The starting design is an 80-residue minibinder that rests its second and third helices against a SnoaL-like domain-containing protein. Every structure here is a model, and every verdict on binding comes from a calculation rather than a measurement.

Target sequence: MSPFDGVSPEQFIADFMTSFTDEIVRGEEDPGPIVDRYYTPDMIQIADGVRIDRDKLIAHIRPVRKNLTHYRLEVHEALASGNRIAARFTLHGQMRKKAVATEVHFFGELAADGRMSRAHQLTRALPTGQGGQGGQPAPGKEEA

Starting binder sequence: MSARVREAKERLRELARLLKRALRRRGIKNIRGKGYYTQYVVAFLDAIEDVLEESSDDDDYLADLEEMVEDAENFYEFLR

Predicted complex (target, then binder):
Amino acid sequence: MSPFDGVSPEQFIADFMTSFTDEIVRGEEDPGPIVDRYYTPDMIQIADGVRIDRDKLIAHIRPVRKNLTHYRLEVHEALASGNRIAARFTLHGQMRKKAVATEVHFFGELAADGRMSRAHQLTRALPTGQGGQGGQPAPGKEEA
Amino acid sequence: MSARVREAKERLRELARLLKRALRRRGIKNIRGKGYYTQYVVAFLDAIEDVLEESSDDDDYLADLEEMVEDAENFYEFLR
Repeated sequence: MSPFDGVSPEQFIADFMTSFTDEIVRGEEDPGPIVDRYYTPDMIQIADGVRIDRDKLIAHIRPVRKNLTHYRLEVHEALASGNRIAARFTLHGQMRKKAVATEVHFFGELAADGRMSRAHQLTRALPTGQGGQGGQPAPGKEEA
Repeated sequence: MSARVREAKERLRELARLLKRALRRRGIKNIRGKGYYTQYVVAFLDAIEDVLEESSDDDDYLADLEEMVEDAENFYEFLR
């Protein structure tokens, strides 16, 4: 049994986070079905003291979809043991005209089907660049 | 300034105060420095400030204000 589909932990977390964010940002599908493909129905996350269940994640997703115009994920390292994964990655994003960068320390637990059932995150805001970071804006993305 | 614009701006100011208070209740004393999920809320709060400084009555501005009110309400539900 391998909830990681035979890929490295680094590749798994990159694929998971990027695919989820892509469906949220690019799609018009209701957030509920999207969340259900990535998280179990009884999912609980604790992120910087905020307890997040399915309904709270959906509430967060709605304004993010409307306002996130650019994002990029940078995975630094990850480790896996059994159905658990730990990772450190940086999310770069732009909410309307405001750039954000956040380093995330992530601990997750996966169901056998690869959906996330539990997560615990501790994050740190990073200075955003004064322009011209290495990445490019996604083609066709505009502020929501 | 139309009454609808004034009302939307006042509601948005109220929601901004609620969002800041909700972040502080969760132990986020420096609301500019913490949290992947909360970083988006903090960035949105900064965007609220920019929009509130505008002085306009056109329909596009009003529509944007009303959308931001809905977004703020959803972020508040997330933090509640």

The binder's second helix lays Tyr36, Tyr37 and Tyr40 against largely nonpolar target residues, including Ile52, Leu91, Met95 and Val100. Its third helix follows the target helix running from Lys56 to Asn67. Acidic binder residues pair with the target's Lys66, Arg96 and Lys98. Each trial edits the binder, starting from the best design so far.

The binder's Asn74 touches the target's Arg62 and Pro63, while its Glu77 touches Ala59 and makes a backbone hydrogen bond with Lys56. Would Asn74→Gln with Glu77→Tyr hurt how it sticks?

No, the prediction shows no real effect. Gln74 lies against the target's Ala59 and Pro63, and Tyr77 against Asp55 and Ala59. The new contacts seem to be an even trade for the old, and neither edit is kept.

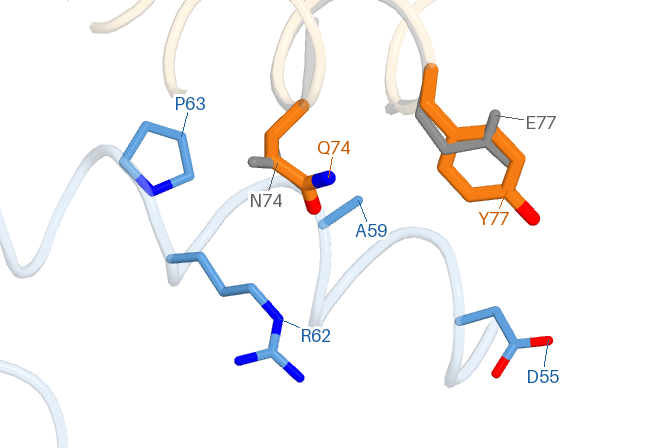
Asn74→Gln and Glu77→Tyr near the target's Asp55, Ala59, Arg62 and Pro63, with old side chains gray, new ones orange and target residues blue. The close-ups each come from a single predicted structure, whose polar contacts are dashed; a bond that most other predictions lack is treated as absent in the text.

The binder's loop residue Lys34 only grazes the target's Thr123 and Ala125, and its Asn74 meets Arg62 and Pro63. Does Lys34→Tyr with Asn74→Ile make a tighter or a looser binder?

Looser, by prediction. The model cannot place this binder reliably, so contacts offer no explanation and neither edit can be singled out.

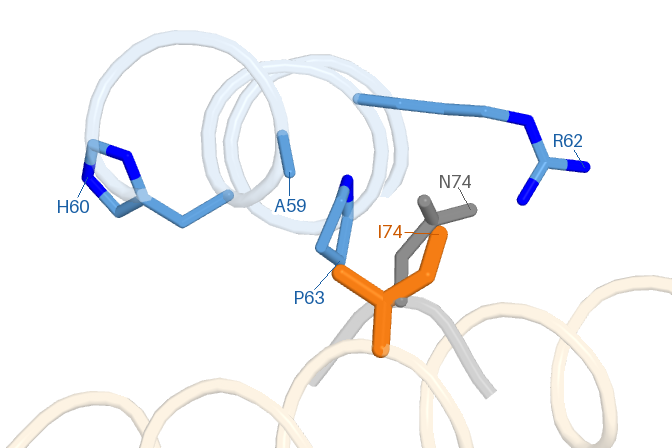
Asn74→Ile beside the target's Ala59, His60, Arg62 and Pro63.

The binder's Glu70 forms a salt bridge with the target's Lys66. True or false: Glu70→Tyr changes binding very little.

True, as modelled. Tyr70 gives up the bridge and just brushes the target's Arg62, suggesting that this charge pair contributes little. The starting design remains the best design so far.

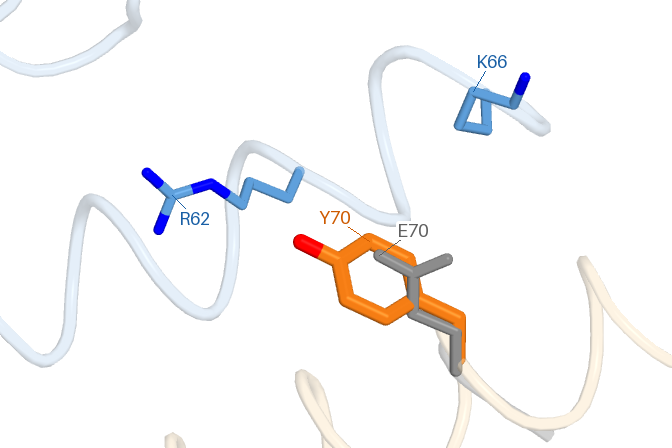
Glu70→Tyr with the target's Arg62 and Lys66.

The binder's Tyr40 nestles among the target's His60, Val64, Leu68, Leu91, Met95 and Val100. Its Asp71 touches Pro63, pairs with Lys66 and hydrogen-bonds to Asn67. Would Tyr40→Asn with Asp71→Asn hurt binding?

Yes, it is predicted to hurt. Asn40 hydrogen-bonds to the target's His60 but otherwise reaches only Val64 and Met95, and Asn71 retains only Pro63. A small amide probably suits the greasy pocket poorly, though either edit could be responsible.

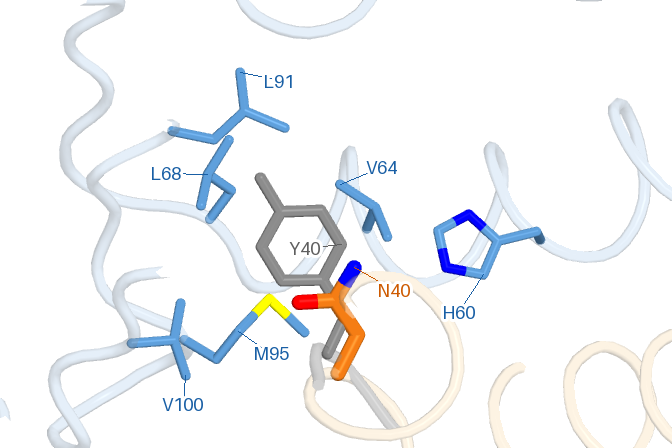
Tyr40→Asn among the target's His60, Val64, Leu68, Leu91, Met95 and Val100.

The binder's Phe44 leans on the target's Asn67, and its Asp64 pairs with Arg96. Is the Phe44→Leu, Asp64→Glu variant tighter or looser?

Far looser, in the prediction. Both edits preserve the side chain's chemical character, yet no dependable binding position emerges. Shape or length may matter at one of these sites.

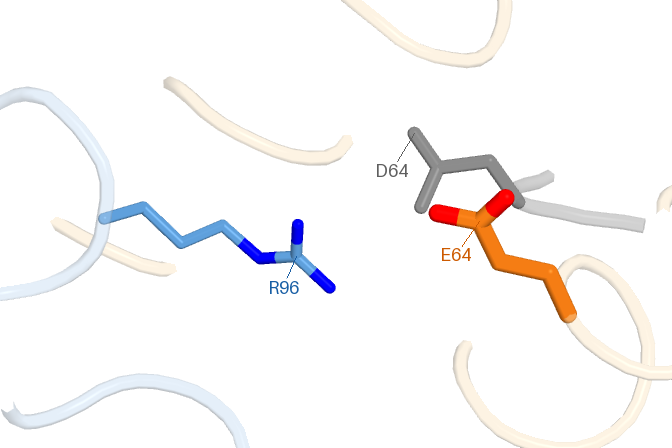
Asp64→Glu next to the target's Arg96.

The binder's Tyr36 rests on the target's Leu91 and Thr123, with a backbone hydrogen bond to the latter, while its Phe44 meets Asn67. True or false: Tyr36→Gln with Phe44→Met changes binding very little.

False; predicted binding deteriorates. Gln36 merely skims the target's Asp48 and Thr123, and Met44 skims Asn67 and Arg96. The binder's Tyr37 and Tyr40 also lose contacts, so replacing both rings with flexible chains may unsettle the helix's seating.

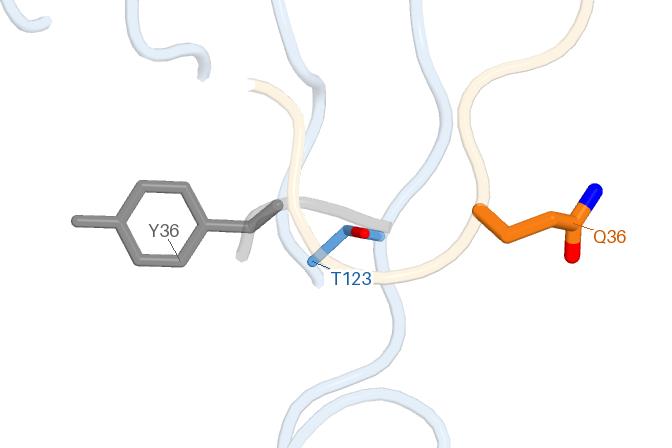
Tyr36→Gln near the target's Thr123, with the old binder laid onto the new pose.

The binder's Met68 lies against the target's Arg96. Would Met68→Glu hurt how it sticks?

Yes, weaker binding is expected. Glu68 pairs with the target's Lys66 instead, and the binder shifts, drawing its Tyr40 off the target's Leu68 and Met95. The new salt bridge apparently cannot repay the disturbed packing.

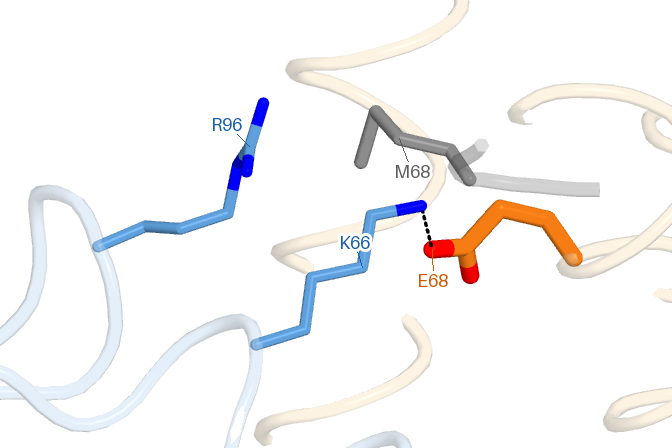
Met68→Glu with the target's Lys66 and Arg96.

The binder's Ala43 sits against the target's Met95. Relative to the best design so far, is Ala43→Phe tighter or looser?

It is predicted to be looser, and the complex has no trustworthy arrangement. A plausible reason is that a ring cannot fit where a methyl group already meets the target.

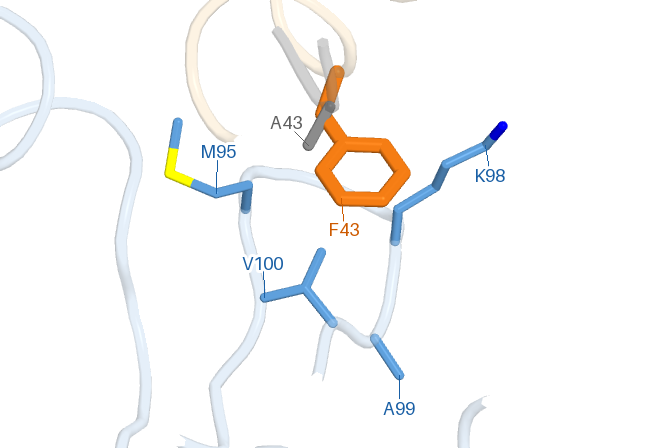
Ala43→Phe beside the target's Met95, Lys98, Ala99 and Val100.

The binder's Phe78 covers the target's Val50, Ile52, Lys56 and His60. True or false: Phe78→Asn changes binding very little.

False; computed binding worsens. The binder's placement becomes uncertain, perhaps because a short polar side chain cannot cover this largely nonpolar patch.

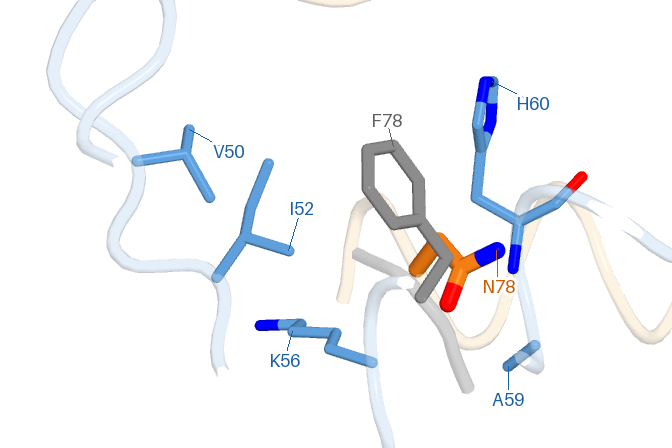
Phe78→Asn with the target's Val50, Ile52, Lys56, Ala59 and His60.

The binder's Asp71 contacts the target's Pro63, bridges to Lys66 and hydrogen-bonds to Asn67. Would Asp71→Ser hurt binding?

No, it should actually help, according to the prediction. Ser71 keeps the target's Pro63 and the hydrogen bond to Asn67, which Asn71 lacks, while the binder's Glu67 now touches Lys66. A small hydroxyl may fit here without the cost of partly burying a charge. This becomes the best design so far, and Ser71 is carried forward.

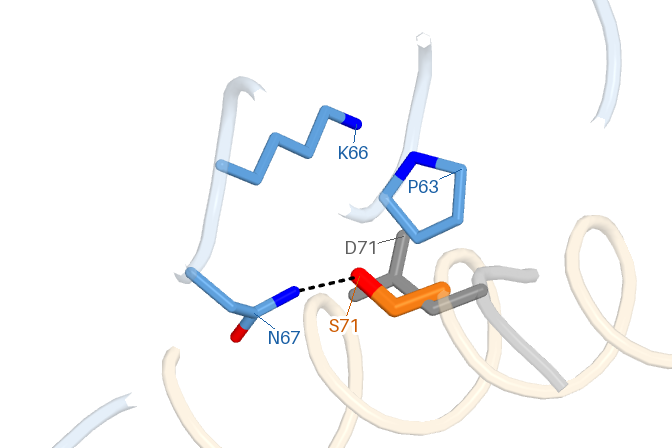
Asp71→Ser against the target's Pro63, Lys66 and Asn67.

The binder's Glu77 meets the target's Lys56 and Ala59, and its Phe78 now lies on Ile52, Lys56, Ala59 and His60. Does Glu77→Gly with Phe78→Trp bind more tightly or more loosely?

More loosely, as modelled. Gly77 hardly reaches the target's Lys56, and Trp78 holds Lys56 and His60 but leaves Ile52 and Ala59. The binder's Tyr37 and Arg80 also lose backbone hydrogen bonds. Glycine may loosen the helix end, or the larger ring may fit badly.

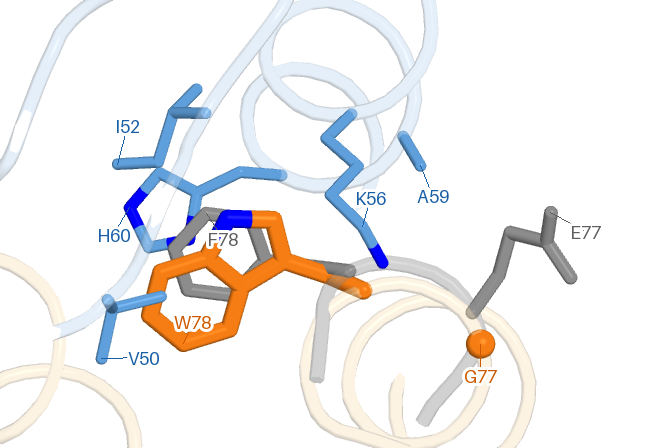
Phe78→Trp and Glu77→Gly near the target's Val50, Ile52, Lys56, Ala59 and His60.

The binder's Ala47 touches the target's Arg96, and its Phe75 sits among His60, Pro63, Val64 and Met95. True or false: Ala47→Met with Phe75→Trp changes binding very little.

False; binding is expected to weaken. Met47 spreads over the target's Met95, Arg96 and Lys98, while Trp75 hydrogen-bonds to His60 but leaves Val64. The binder's Tyr37, Tyr40 and Phe44 all lose contacts, hinting that the added bulk displaces its neighbors.

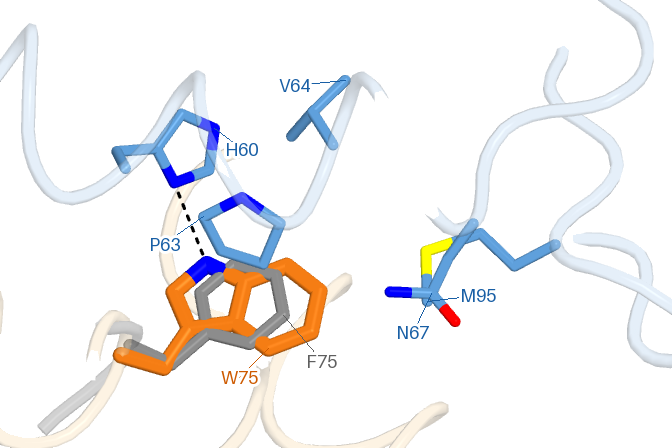
Phe75→Trp among the target's His60, Pro63, Val64, Asn67 and Met95.

The binder's Tyr36 now rests on the target's Leu91, and its Gln39 touches Val100 and hydrogen-bonds to Thr102. Would Tyr36→Val with Gln39→Arg hurt how it sticks?

No, predicted binding improves. Val36 still meets the target's Leu91, so a ring seems unnecessary there. Arg39 keeps the glutamine's contacts, reaches Ala125 and adds a hydrogen bond to the backbone of Ala101. Its length may help, though the edits share the credit. Both enter the new best design so far.

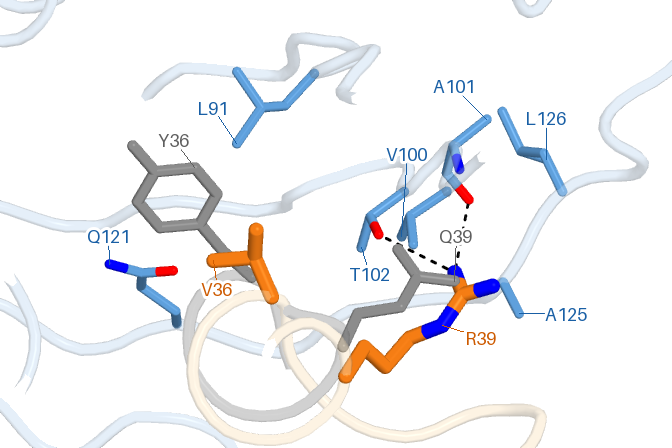
Tyr36→Val and Gln39→Arg with the target's Leu91, Val100, Ala101, Thr102 and Ala125.

The binder's Tyr40 now contacts the target's Leu68, Met95 and Val100, and its Asn74 touches Arg62 and Pro63. Is the Tyr40→Ile, Asn74→Glu variant tighter or looser?

Tighter, by prediction. Ile40 settles against the target's His60 and Met95, while Glu74 keeps the asparagine's contacts and pairs with Lys66. The binder's Glu67 and Glu70 also gain salt bridges, to the target's Arg96 and Lys66 respectively. Compact nonpolar packing and better charge matching may both contribute. The pair is kept, giving a new best design so far.

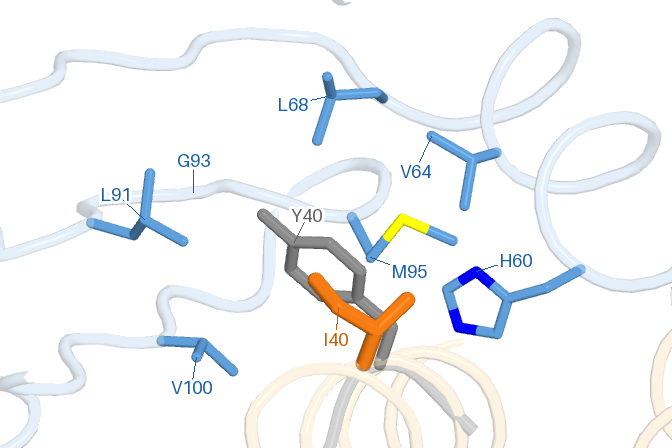
Tyr40→Ile among the target's His60, Val64, Leu68, Leu91, Met95 and Val100.

The binder's Tyr37 lies on the target's Ala47, Ile52, Leu57 and His60, with a hydrogen bond to Gln45 and a backbone one with His60. Its Ile40 touches His60 and Met95. True or false: Tyr37→Pro with Ile40→Tyr changes binding very little.

False; predicted binding falls sharply. Pro37 meets only the target's Ala47, Asp48 and Val50 and makes neither hydrogen bond, while Tyr40 contacts Val64, Leu68, Met95 and Val100. Since earlier designs tolerate Tyr40, losing the ring at 37 is the likelier cause, though the pairing leaves that unproven.

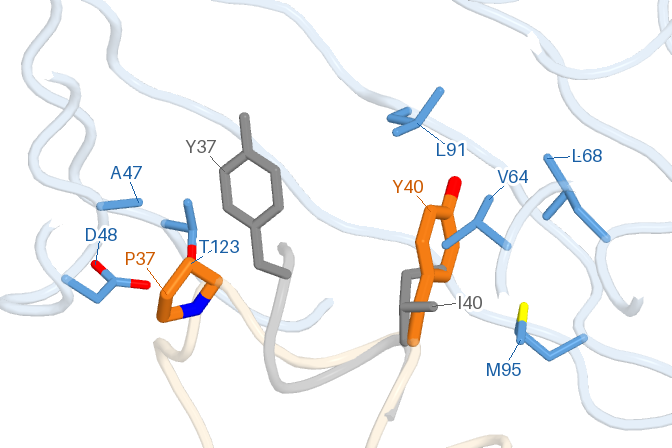
Tyr37→Pro and Ile40→Tyr near the target's Ala47, Asp48, Val64, Leu68 and Met95.

The binder's Tyr37 spans the target's Gln45, Ala47, Ile52, Leu57 and His60, and its Arg39 now lies along Val100 and Ala125. Would Tyr37→Thr with Arg39→Val hurt binding?

Yes, it is predicted to hurt badly. Thr37 reaches only the target's His60, and Val39 touches Val100 and Thr102. The shorter side chains probably leave space unfilled, again pointing to Tyr37 without isolating it.

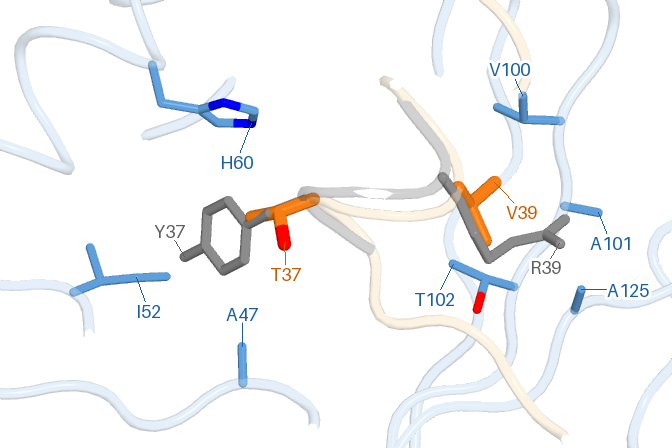
Tyr37→Thr and Arg39→Val with the target's Ala47, Ile52, His60, Val100, Thr102 and Ala125.

The binder's Ala43 meets the target's Met95, and its Asp64 pairs with Arg96. Relative to the best design so far, is Ala43→Ser with Asp64→Trp tighter or looser?

Much looser, as computed. Ser43 stays on the target's Met95 and hydrogen-bonds to the backbone of Lys98. Trp64 scarcely meets Arg96, and the binder's Met68 loses that arginine too. Releasing it may be the main cost, though the serine's share is unknown.

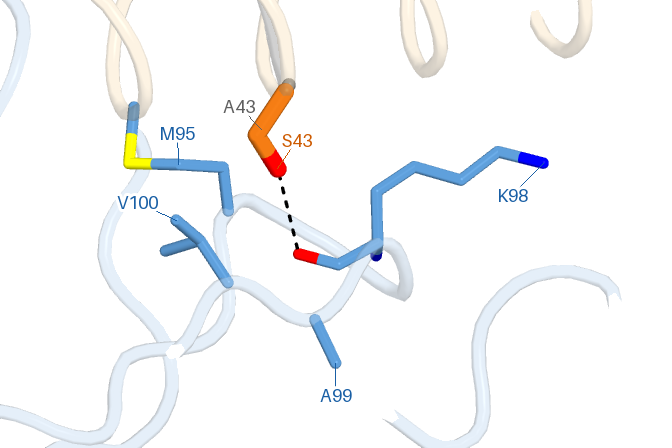
Ala43→Ser beside the target's Met95, Lys98, Ala99 and Val100.

The binder's Ile40 contacts the target's His60 and Met95, and its Met68 rests on Arg96. True or false: Ile40→Gln with Met68→Tyr changes binding very little.

False; modelled binding declines. Gln40 hydrogen-bonds to the target's His60 and stays on Met95, and Tyr68 keeps Arg96, but the binder's Phe44, Ser71 and Glu77 lose contacts. As with Asn40, an amide may suit this pocket poorly, although Tyr68 could also be at fault.

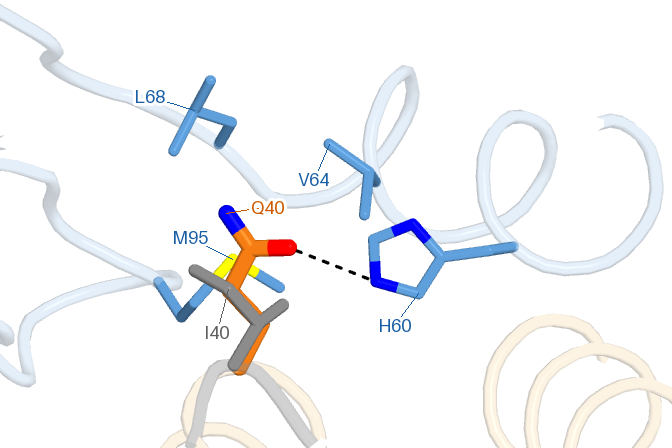
Ile40→Gln among the target's His60, Val64, Leu68 and Met95.

The best design overall carries Tyr36→Val, Gln39→Arg, Tyr40→Ile, Asp71→Ser and Asn74→Glu. It is predicted to bind far better than the start, with a confidently modelled interface.

Final binder sequence: MSARVREAKERLRELARLLKRALRRRGIKNIRGKGVYTRIVVAFLDAIEDVLEESSDDDDYLADLEEMVESAEEFYEFLR

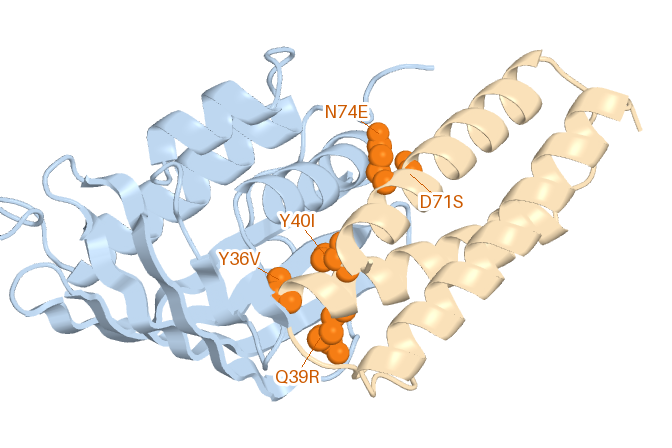
The whole final complex, with the target pale blue, the binder pale orange and side chains that differ from the start as orange spheres.

For this target, the predictions favor a closely fitted, mostly nonpolar core around its Ile52, His60, Val64 and Met95. The binder supplies it with tyrosine at 37, isoleucine at 40, a small alanine at 43 and phenylalanines at 44, 75 and 78. Valine at 36 and arginine at 39 together suit the target's strand residues, and serine at 71 keeps a hydrogen bond to its Asn67. At the rim, the favored binder offers Asp64 and Met68 to the target's Arg96, and Glu74 to its Lys66, while Glu70 looks dispensable in the starting design.

The predictions argue against a ring at binder position 43, a small polar residue at 78 and an acid at 68. On the weaker evidence of paired edits, they also discourage removing Tyr37, replacing Phe44 or Asp64, placing an amide at 40 and enlarging Phe75 or Phe78. An added hydrogen bond or salt bridge seems worthwhile only when the surrounding packing largely survives.